A phenylalanine lay at the heart of this binding site, on a strand of a DUF1840 domain-containing protein from Vibrionaceae. Both chains of the starting antibody Fv touched it, while the heavy chain's third loop, CDR-H3, made backbone hydrogen bonds to the same strand.

Target: MLITFHSKGSNDITMFGDIAQQLIHMMGFCETVPGAIREEDIAQALKNLKDDINKAKQENKQSGITADSTIEPNPLDADLDDDEFEPEISLSVRAMPLITLLESAVNEKSYVMWE

Starting design: VH: EVQLVESGGGLVQPGGSLRLSCAASGFTFSDNGMNWVRQAPGKGLEWVGEIQTKWSSYTTHYAESVKGRFTISRDDSKNSLYLQMNSLKTEDTAVYYCARERYVLVNPYAFSAYLDPWGQGTTVTVSS VL: DIVMTQTPLSLSVTPGQPASISCKSSQSLVFKQGLTLLNWVLQKPGQSPQRLIYEGSNRFSGVPDRFSGSGSGTDFTLKISRVEAEDVGVYYCMQILEGYTFGQGTKLEIK

This is the structural model for those sequences.
Amino acid sequence: MLITFHSKGSNDITMFGDIAQQLIHMMGFCETVPGAIREEDIAQALKNLKDDINKAKQENKQSGITADSTIEPNPLDADLDDDEFEPEISLSVRAMPLITLLESAVNEKSYVMWE
Amino acid sequence: EVQLVESGGGLVQPGGSLRLSCAASGFTFSDNGMNWVRQAPGKGLEWVGEIQTKWSSYTTHYAESVKGRFTISRDDSKNSLYLQMNSLKTEDTAVYYCARERYVLVNPYAFSAYLDPWGQGTTVTVSS
Amino acid sequence: DIVMTQTPLSLSVTPGQPASISCKSSQSLVFKQGLTLLNWVLQKPGQSPQRLIYEGSNRFSGVPDRFSGSGSGTDFTLKISRVEAEDVGVYYCMQILEGYTFGQGTKLEIK
């Protein structure tokens, strides 16, 4: 299922529903589809999203360093771009189009909606 | 590394039931949509259905040929995908693959999707 | 329901010669934001399917540049500029707009 995000003055963003639903949850407001976030809440939604992305990055680093000892650690695995080659692109990359749209919405004093 | 292993295939009579399993490893299973695809002997690929993640409330979709007879479920705590097949017909005879849904950024505004990896398949034979 | 139609269903090619496979959808696969919701999948003999091309024309890592995809809307083409022995298999187009639907497959053989 495809979900499209819209805000005045920005190009629409289209992504598959699993990516979109995860990011919508991370914004911390309306979670229904269709849904929206009011102009006055966009700055907080943007902050919430960025905070959750940073938290996920820290957890992935710790998990990669302290992974189950049944798998022999490989020095290249510590710095491999596994997150960039995995079935999902890294959470940071997945979120970037939406972050850009939210940043524009703050500046343009616009709501954001999706369907 | 990343693996999908199907199991539970076998011989079953028409009208019977069978439950397939797909064991996942090497990735965060709970973050990925999952699919079943089948291939009848000497035939092409046919999508059976999908199950989405907790973020989409585990929504399922099915091909018309299996609606009402097949049920897809998952257990994220066991990294496992399931296919419950009921009221089996001879035309359900196939190799059944599980496949992981992946996403790719196509341009700054849009993501597309694809299936990778696919498991090795498990064979279901529906015969009298 | 989106119907995917491939032609030809079987193709026999002399090594080093080009091959071309057509895929037509019953409705446009172009979606918002410039998405072309068509992929190509290859199944080599005795193997599970594997990814080949996404978004109509983009090769996955490890796919030789002799493979090229083109088309838009409802009409899509996969071309192999110079067929090699390892290219033998069945090629499927696949729509991802509404669920997933495969074409019938095109079996590529070496003469």

All structures were computational predictions, and all outcomes were computed from their interfaces rather than measured. Antibody residues carry HC (heavy chain) or LC (light chain) and are numbered sequentially along each chain; residues without a prefix belong to the target. Each round mutated the incumbent, the best design so far, and was judged against it.

Round 1 tried HC Ala110→Val in CDR-H3, which was predicted to leave binding about the same. Valine rested against Thr14, which alanine had only grazed, but HC Tyr103 lost its hydrogen bond to Asp18. Gains and losses may have cancelled, and the starting design stayed.

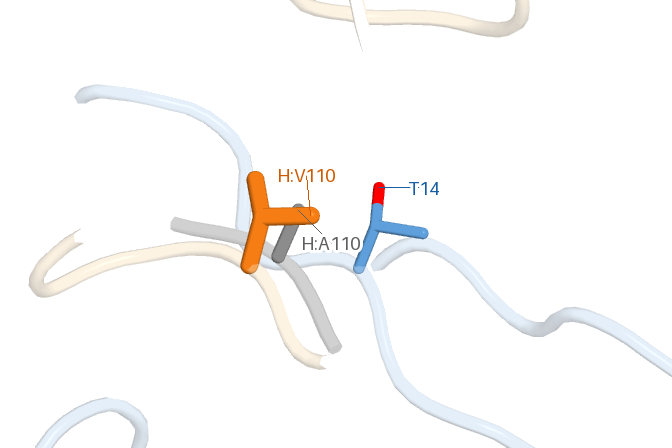
HC Ala110→Val beside Thr14, with the old side chain gray, the new one orange and target residues blue. Dashes in these pictures mark polar contacts in a single prediction; a bond that most other predictions lack is treated as absent in the text.

In round 2, HC Tyr103→Thr + HC Phe111→Asp was predicted to strengthen binding greatly, and both CDR-H3 mutations were carried forward. The tyrosine had touched Phe16 and Ile19 and hydrogen-bonded to Asp18; threonine kept Phe16 and bonded to Arg94 instead. The phenylalanine had lain among Met15, Ile19, Ile89, Arg94 and Pro97. Aspartate retained Met15 and the backbone pairing with Thr14, and added a hydrogen bond to the backbone of Phe16.

The pose shifted, bringing HC Trp55 and HC Ser56 against Asp18 and ending a close approach of like charges between HC Glu101 and Asp18. Smaller polar groups plausibly suited a strand edge beside an arginine, although neither mutation could be credited alone.

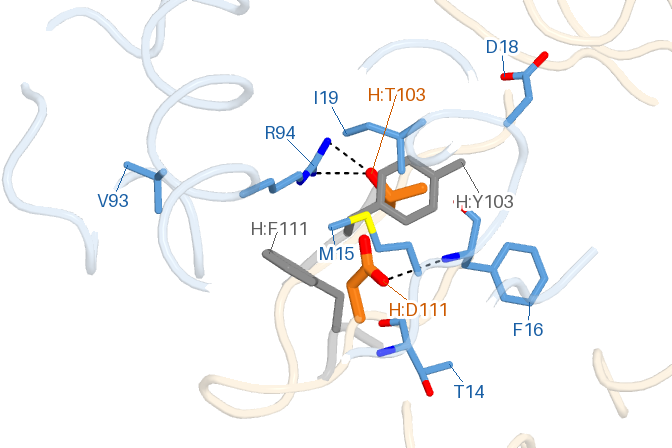
HC Tyr103→Thr + HC Phe111→Asp among Thr14, Met15, Phe16, Asp18 and Arg94.

Round 3 combined LC Phe31→Leu + LC Leu35→Trp in CDR-L1 and gave a poorer predicted binder, which was dropped. The new leucine still reached Leu2 and Thr14, but tryptophan only brushed Thr14, where LC Leu35 had rested. The pose moved, and LC Lys32 traded its salt bridge with Glu115 for one with Asp12. Either mutation could have been responsible.

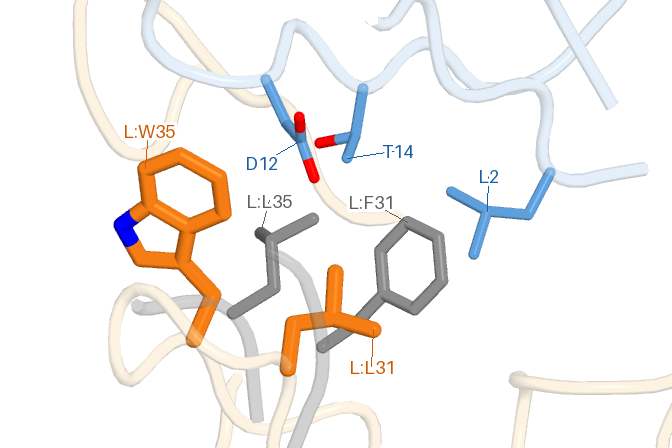
LC Phe31→Leu + LC Leu35→Trp near Leu2, Asp12 and Thr14, with the old binder laid onto the new pose.

Round 4 retried HC Ala110→Val, which was now predicted to be helpful and joined the incumbent. Both side chains merely skimmed Thr14. Elsewhere, LC Leu37 gained contact with Leu2 and Phe16, while hydrogen bonds to Asp18 and Asn11 were lost. The contacts did not clearly explain the gain, but the same mutation had fared differently in a different background.

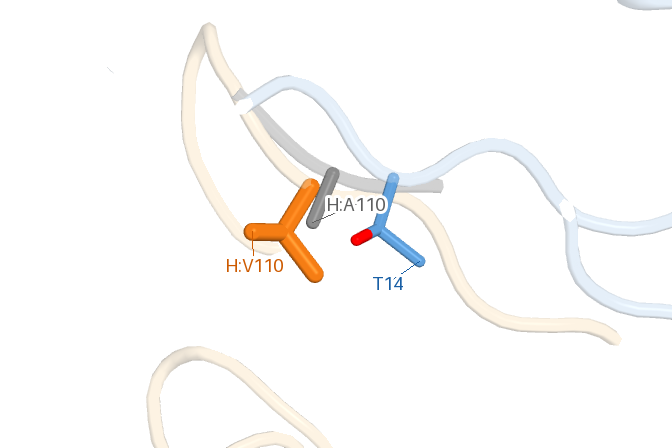
HC Ala110→Val next to Thr14.

In round 5, LC Phe31→Leu alone was predicted to weaken binding sharply and was rejected. The aromatic ring had covered Leu2 and Thr14, which leucine scarcely reached. Neighbouring LC Lys32 lost both Thr4 and its salt bridge to Glu115, suggesting that the broad ring helped hold CDR-L1 in position.

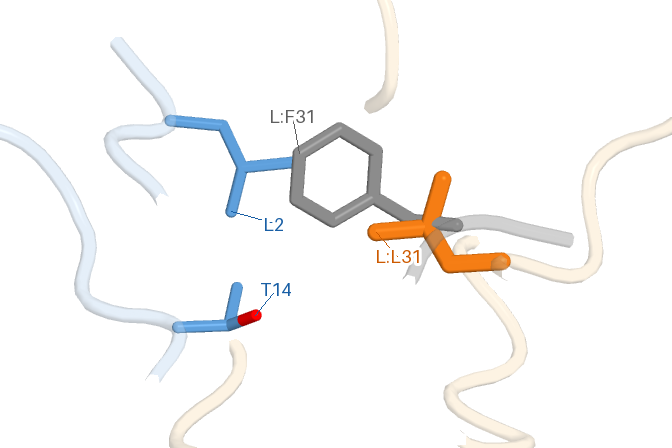
LC Phe31→Leu by Leu2 and Thr14, with the old binder laid onto the new pose.

LC Phe31→Ser, in round 6, made a far poorer predicted binder and was discarded. The small polar serine kept no lasting hold on Leu2 or Thr14, and LC Lys32 lost the same partners again. A new hydrogen bond from LC Gln33 to Asp12 apparently could not compensate.

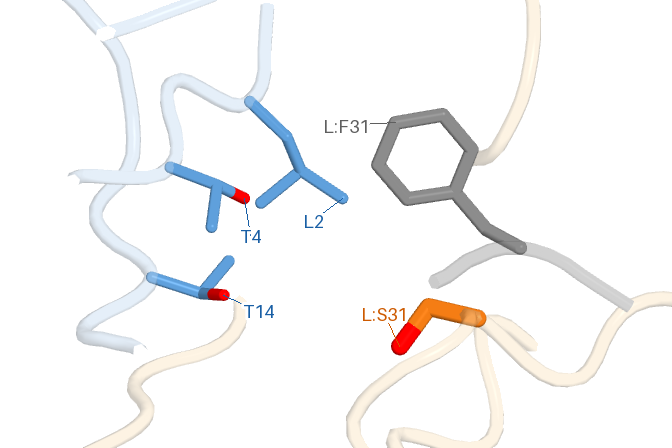
LC Phe31→Ser with Leu2, Thr4 and Thr14.

Round 7 exchanged acids in CDR-H3 through HC Glu101→Asp + HC Asp111→Glu, a pair predicted to be harmless but not adopted. Shortening HC residue 101 loosened its contact with Phe16. Glutamate at HC position 111 preserved the incumbent's backbone pairing with Thr14, hydrogen bond to the Phe16 backbone and salt bridge with Arg94. Either acid seemed able to serve those polar partners.

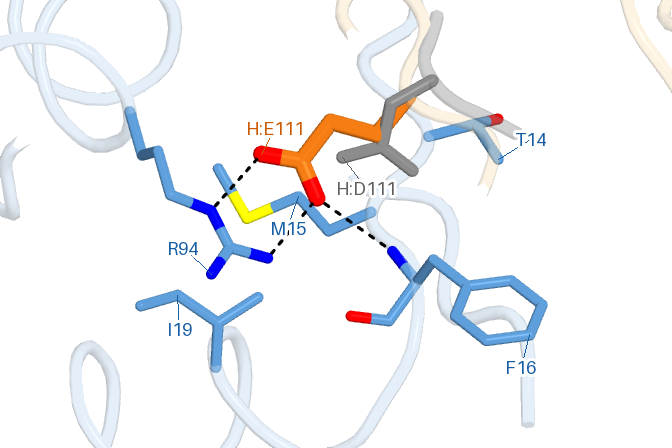
HC Asp111→Glu among Thr14, Met15, Phe16, Ile19 and Arg94.

With HC Asp31→Trp in CDR-H1, round 8 left predicted binding essentially unchanged, and the incumbent stood. Aspartate had no regular partner, whereas tryptophan leaned on Ala67. Extra hydrophobic contact outside the main site seemed to be worth little.

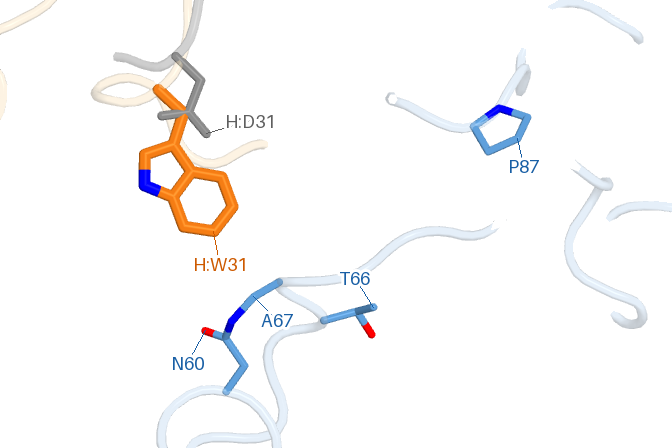
HC Asp31→Trp near Asn60, Thr66, Ala67 and Pro87.

Round 9 introduced HC Trp55→Ser in CDR-H2, which was predicted to destabilize the complex severely and was dropped. Tryptophan had spanned Gln21, Gln22 and His25 on a target helix; serine reached only Gln22. HC Thr53 also lost its backbone hydrogen bond to Asp18, and CDR-H3 lost contacts with Phe16. The large, flat indole probably both covered the helix and steadied the nearby loops.

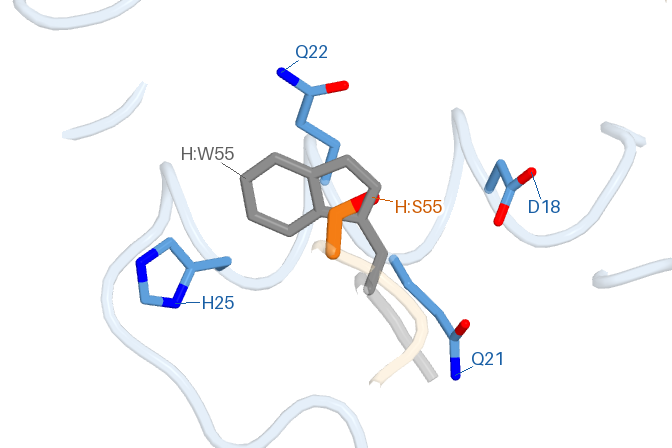
HC Trp55→Ser facing Asp18, Gln21, Gln22 and His25.

In round 10, HC Trp55→Leu + LC Leu37→Trp was predicted to be very harmful, and neither mutation was kept. The original tryptophan had covered the helix, and the CDR-L1 leucine had touched Leu2 and Phe16. The variant could not be placed reliably on the target, so its contacts were unknown and the two effects could not be separated.

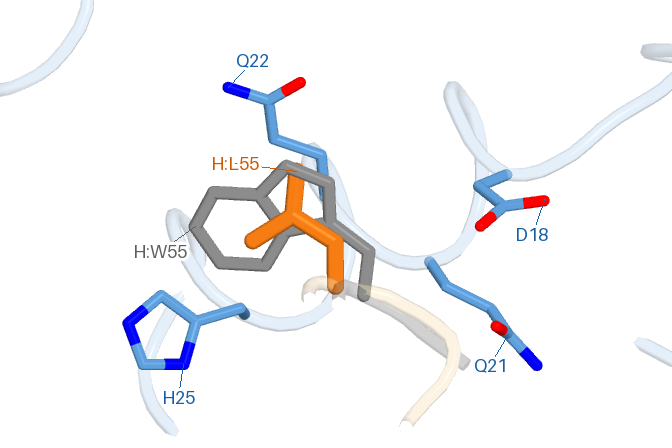
HC Trp55→Leu near Asp18, Gln21, Gln22 and His25, with the variant laid onto the earlier design's pose.

Round 11 tested HC Glu101→Ile, which was predicted to be neutral and was not retained. Glutamate had rested on Phe16, while isoleucine, despite being hydrophobic, found no consistent partner. This particular CDR-H3 contact appeared dispensable.

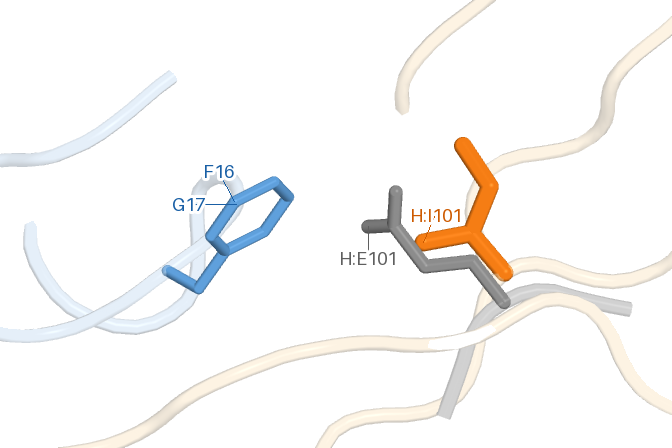
HC Glu101→Ile beside Phe16 and Gly17.

HC Gln52→Arg in CDR-H2, the mutation of round 12, was predicted neither to strengthen nor to weaken binding, so the incumbent remained. Glutamine had touched Met1; arginine formed a salt bridge with Asp18. The cost of stripping water from charged groups may have offset their attraction.

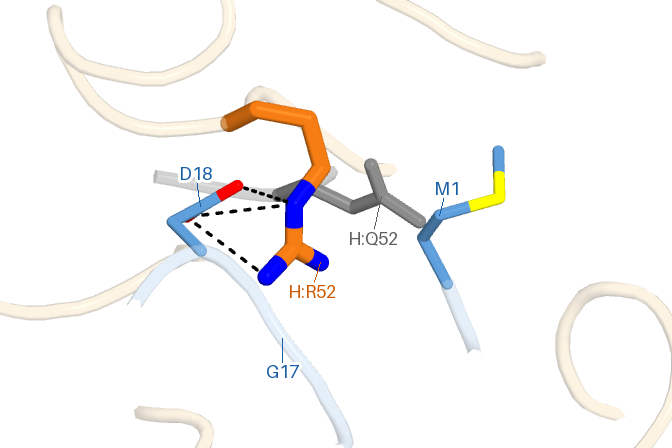
HC Gln52→Arg with Met1, Gly17 and Asp18.

Round 13 made HC Thr103→Glu, giving a comparable predicted binder that was set aside. Both residues lay against Phe16. This CDR-H3 position seemed to tolerate extra length and a negative charge, though no salt bridge to Arg94 appeared.

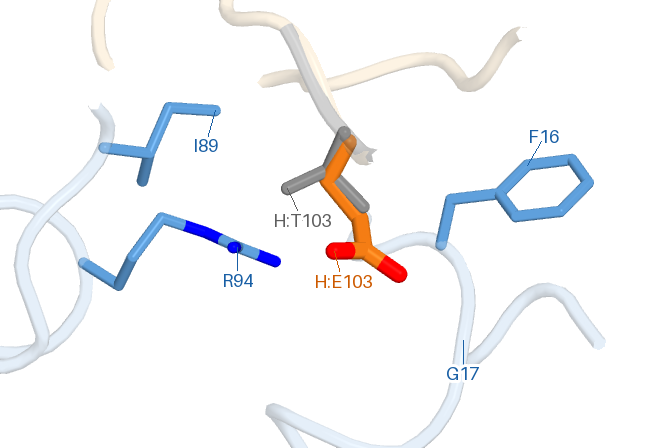
HC Thr103→Glu near Phe16, Gly17, Ile89 and Arg94, with the old binder laid onto the new pose.

In round 14, HC Ser112→Thr in CDR-H3 was predicted to stabilize the complex and entered the incumbent. Neither residue did more than graze Phe16. However, HC Tyr109 gained a hydrogen bond to Asn11 and contact with Pro97, and HC Ser56 recovered its backbone hydrogen bond to Asp18. Threonine's branched side chain restricts backbone motion, so it may have acted by shaping the loop.

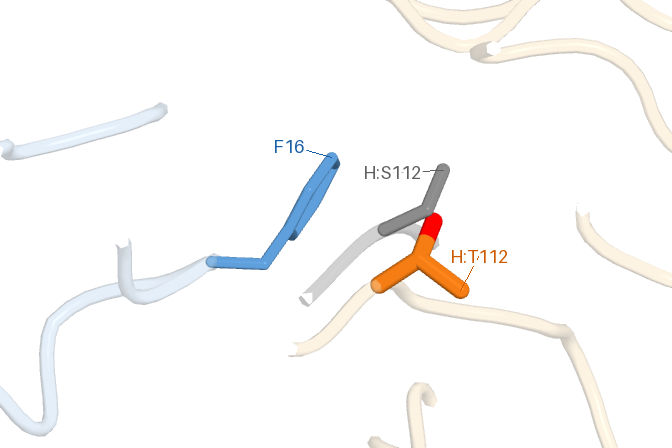
HC Ser112→Thr next to Phe16.

Round 15 brought HC Gln52→Met, which was predicted to be harmless without helping and was not kept. Glutamine now barely reached Met1 and Asp18, whereas methionine settled against both and against Gly17. HC Ser56 lost its backbone hydrogen bond to Asp18, perhaps cancelling the closer fit.

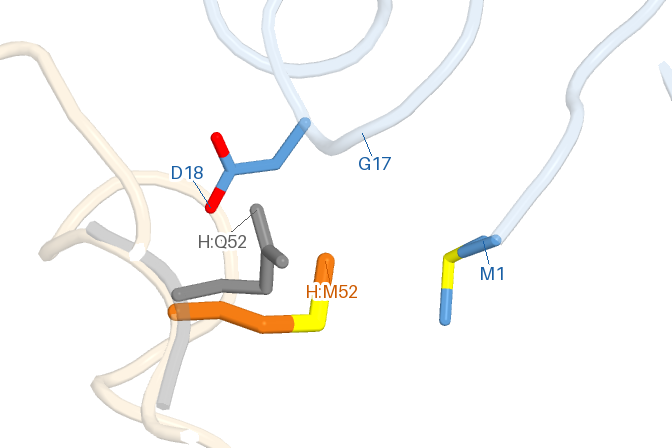
HC Gln52→Met beside Met1, Gly17 and Asp18.

In round 16, LC Ile96→Trp in CDR-L3 was predicted to weaken binding greatly and was rejected. Isoleucine had sat against Phe16; tryptophan reached Leu2 as well. The pose shifted, however, and HC Thr53 and HC Ser56 lost their backbone hydrogen bonds to Asp18. The added bulk probably levered CDR-H2 out of position.

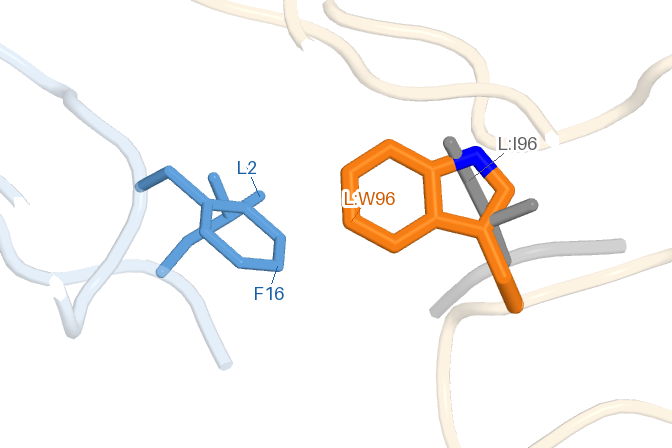
LC Ile96→Trp with Leu2 and Phe16.

Round 17 tried HC Thr103→Ser, a poorer predicted binder, so threonine stayed. Both residues made only glancing contact with Phe16 and Ile89, and HC Ser56 lost its backbone hydrogen bond to Asp18. That bond had also vanished in rounds 4 and 15 without net harm, so the contacts left this result largely unexplained.

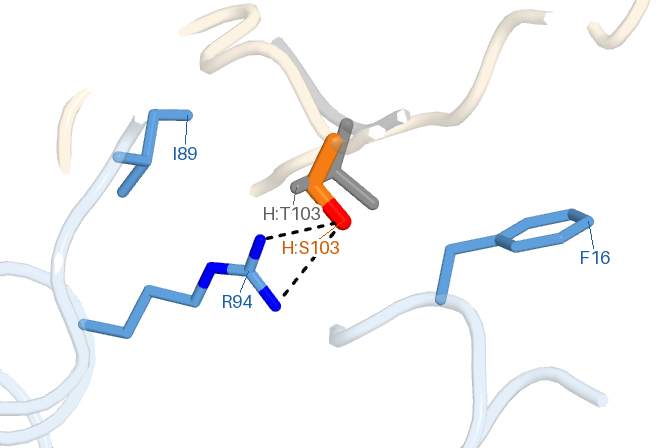
HC Thr103→Ser near Phe16, Ile89 and Arg94.

The best design overall was the incumbent from round 14, a far better predicted binder than the start. It carried HC Tyr103→Thr + HC Ala110→Val + HC Phe111→Asp + HC Ser112→Thr, all in CDR-H3.

Final design: VH: EVQLVESGGGLVQPGGSLRLSCAASGFTFSDNGMNWVRQAPGKGLEWVGEIQTKWSSYTTHYAESVKGRFTISRDDSKNSLYLQMNSLKTEDTAVYYCARERTVLVNPYVDTAYLDPWGQGTTVTVSS VL: DIVMTQTPLSLSVTPGQPASISCKSSQSLVFKQGLTLLNWVLQKPGQSPQRLIYEGSNRFSGVPDRFSGSGSGTDFTLKISRVEAEDVGVYYCMQILEGYTFGQGTKLEIK

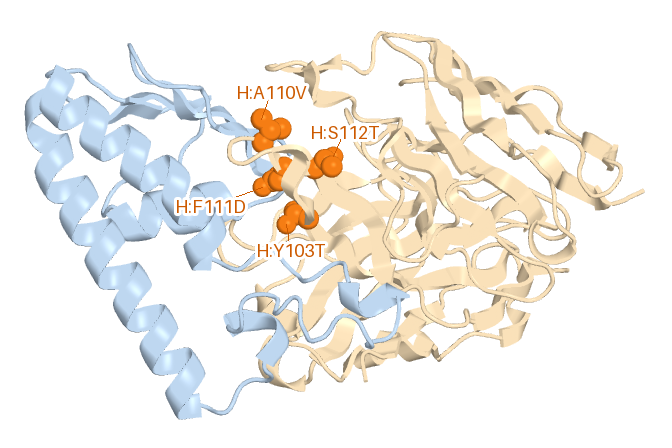
The whole final complex, with the target pale blue, the binder pale orange and side chains that differ from the start as orange spheres.

For this target, the predictions favored a CDR-H3 paired with the backbone of Thr14 through HC residues 109 and 111. An acid at HC position 111 could engage both the Phe16 backbone and Arg94, although its large predicted gain came jointly with threonine at HC position 103. Small branched residues were preferred at HC positions 110 and 112, possibly for loop shape. On either side, the models favored broad aromatic rings: HC Trp55 over Gln21, Gln22 and His25, and LC Phe31 over Leu2 and Thr14, beside the salt bridge from LC Lys32 to Glu115. Small hydrogen-bonding residues, HC Thr53 and HC Ser56, held Asp18, while the aliphatic LC Leu37 and LC Ile96 met Phe16.

Added contacts at HC positions 31 and 52 brought no predicted benefit. The changes to avoid, by these predictions, were shrinking HC Trp55 or LC Phe31, trimming HC Thr103 to serine, and crowding Phe16 with a bulky ring at LC position 96.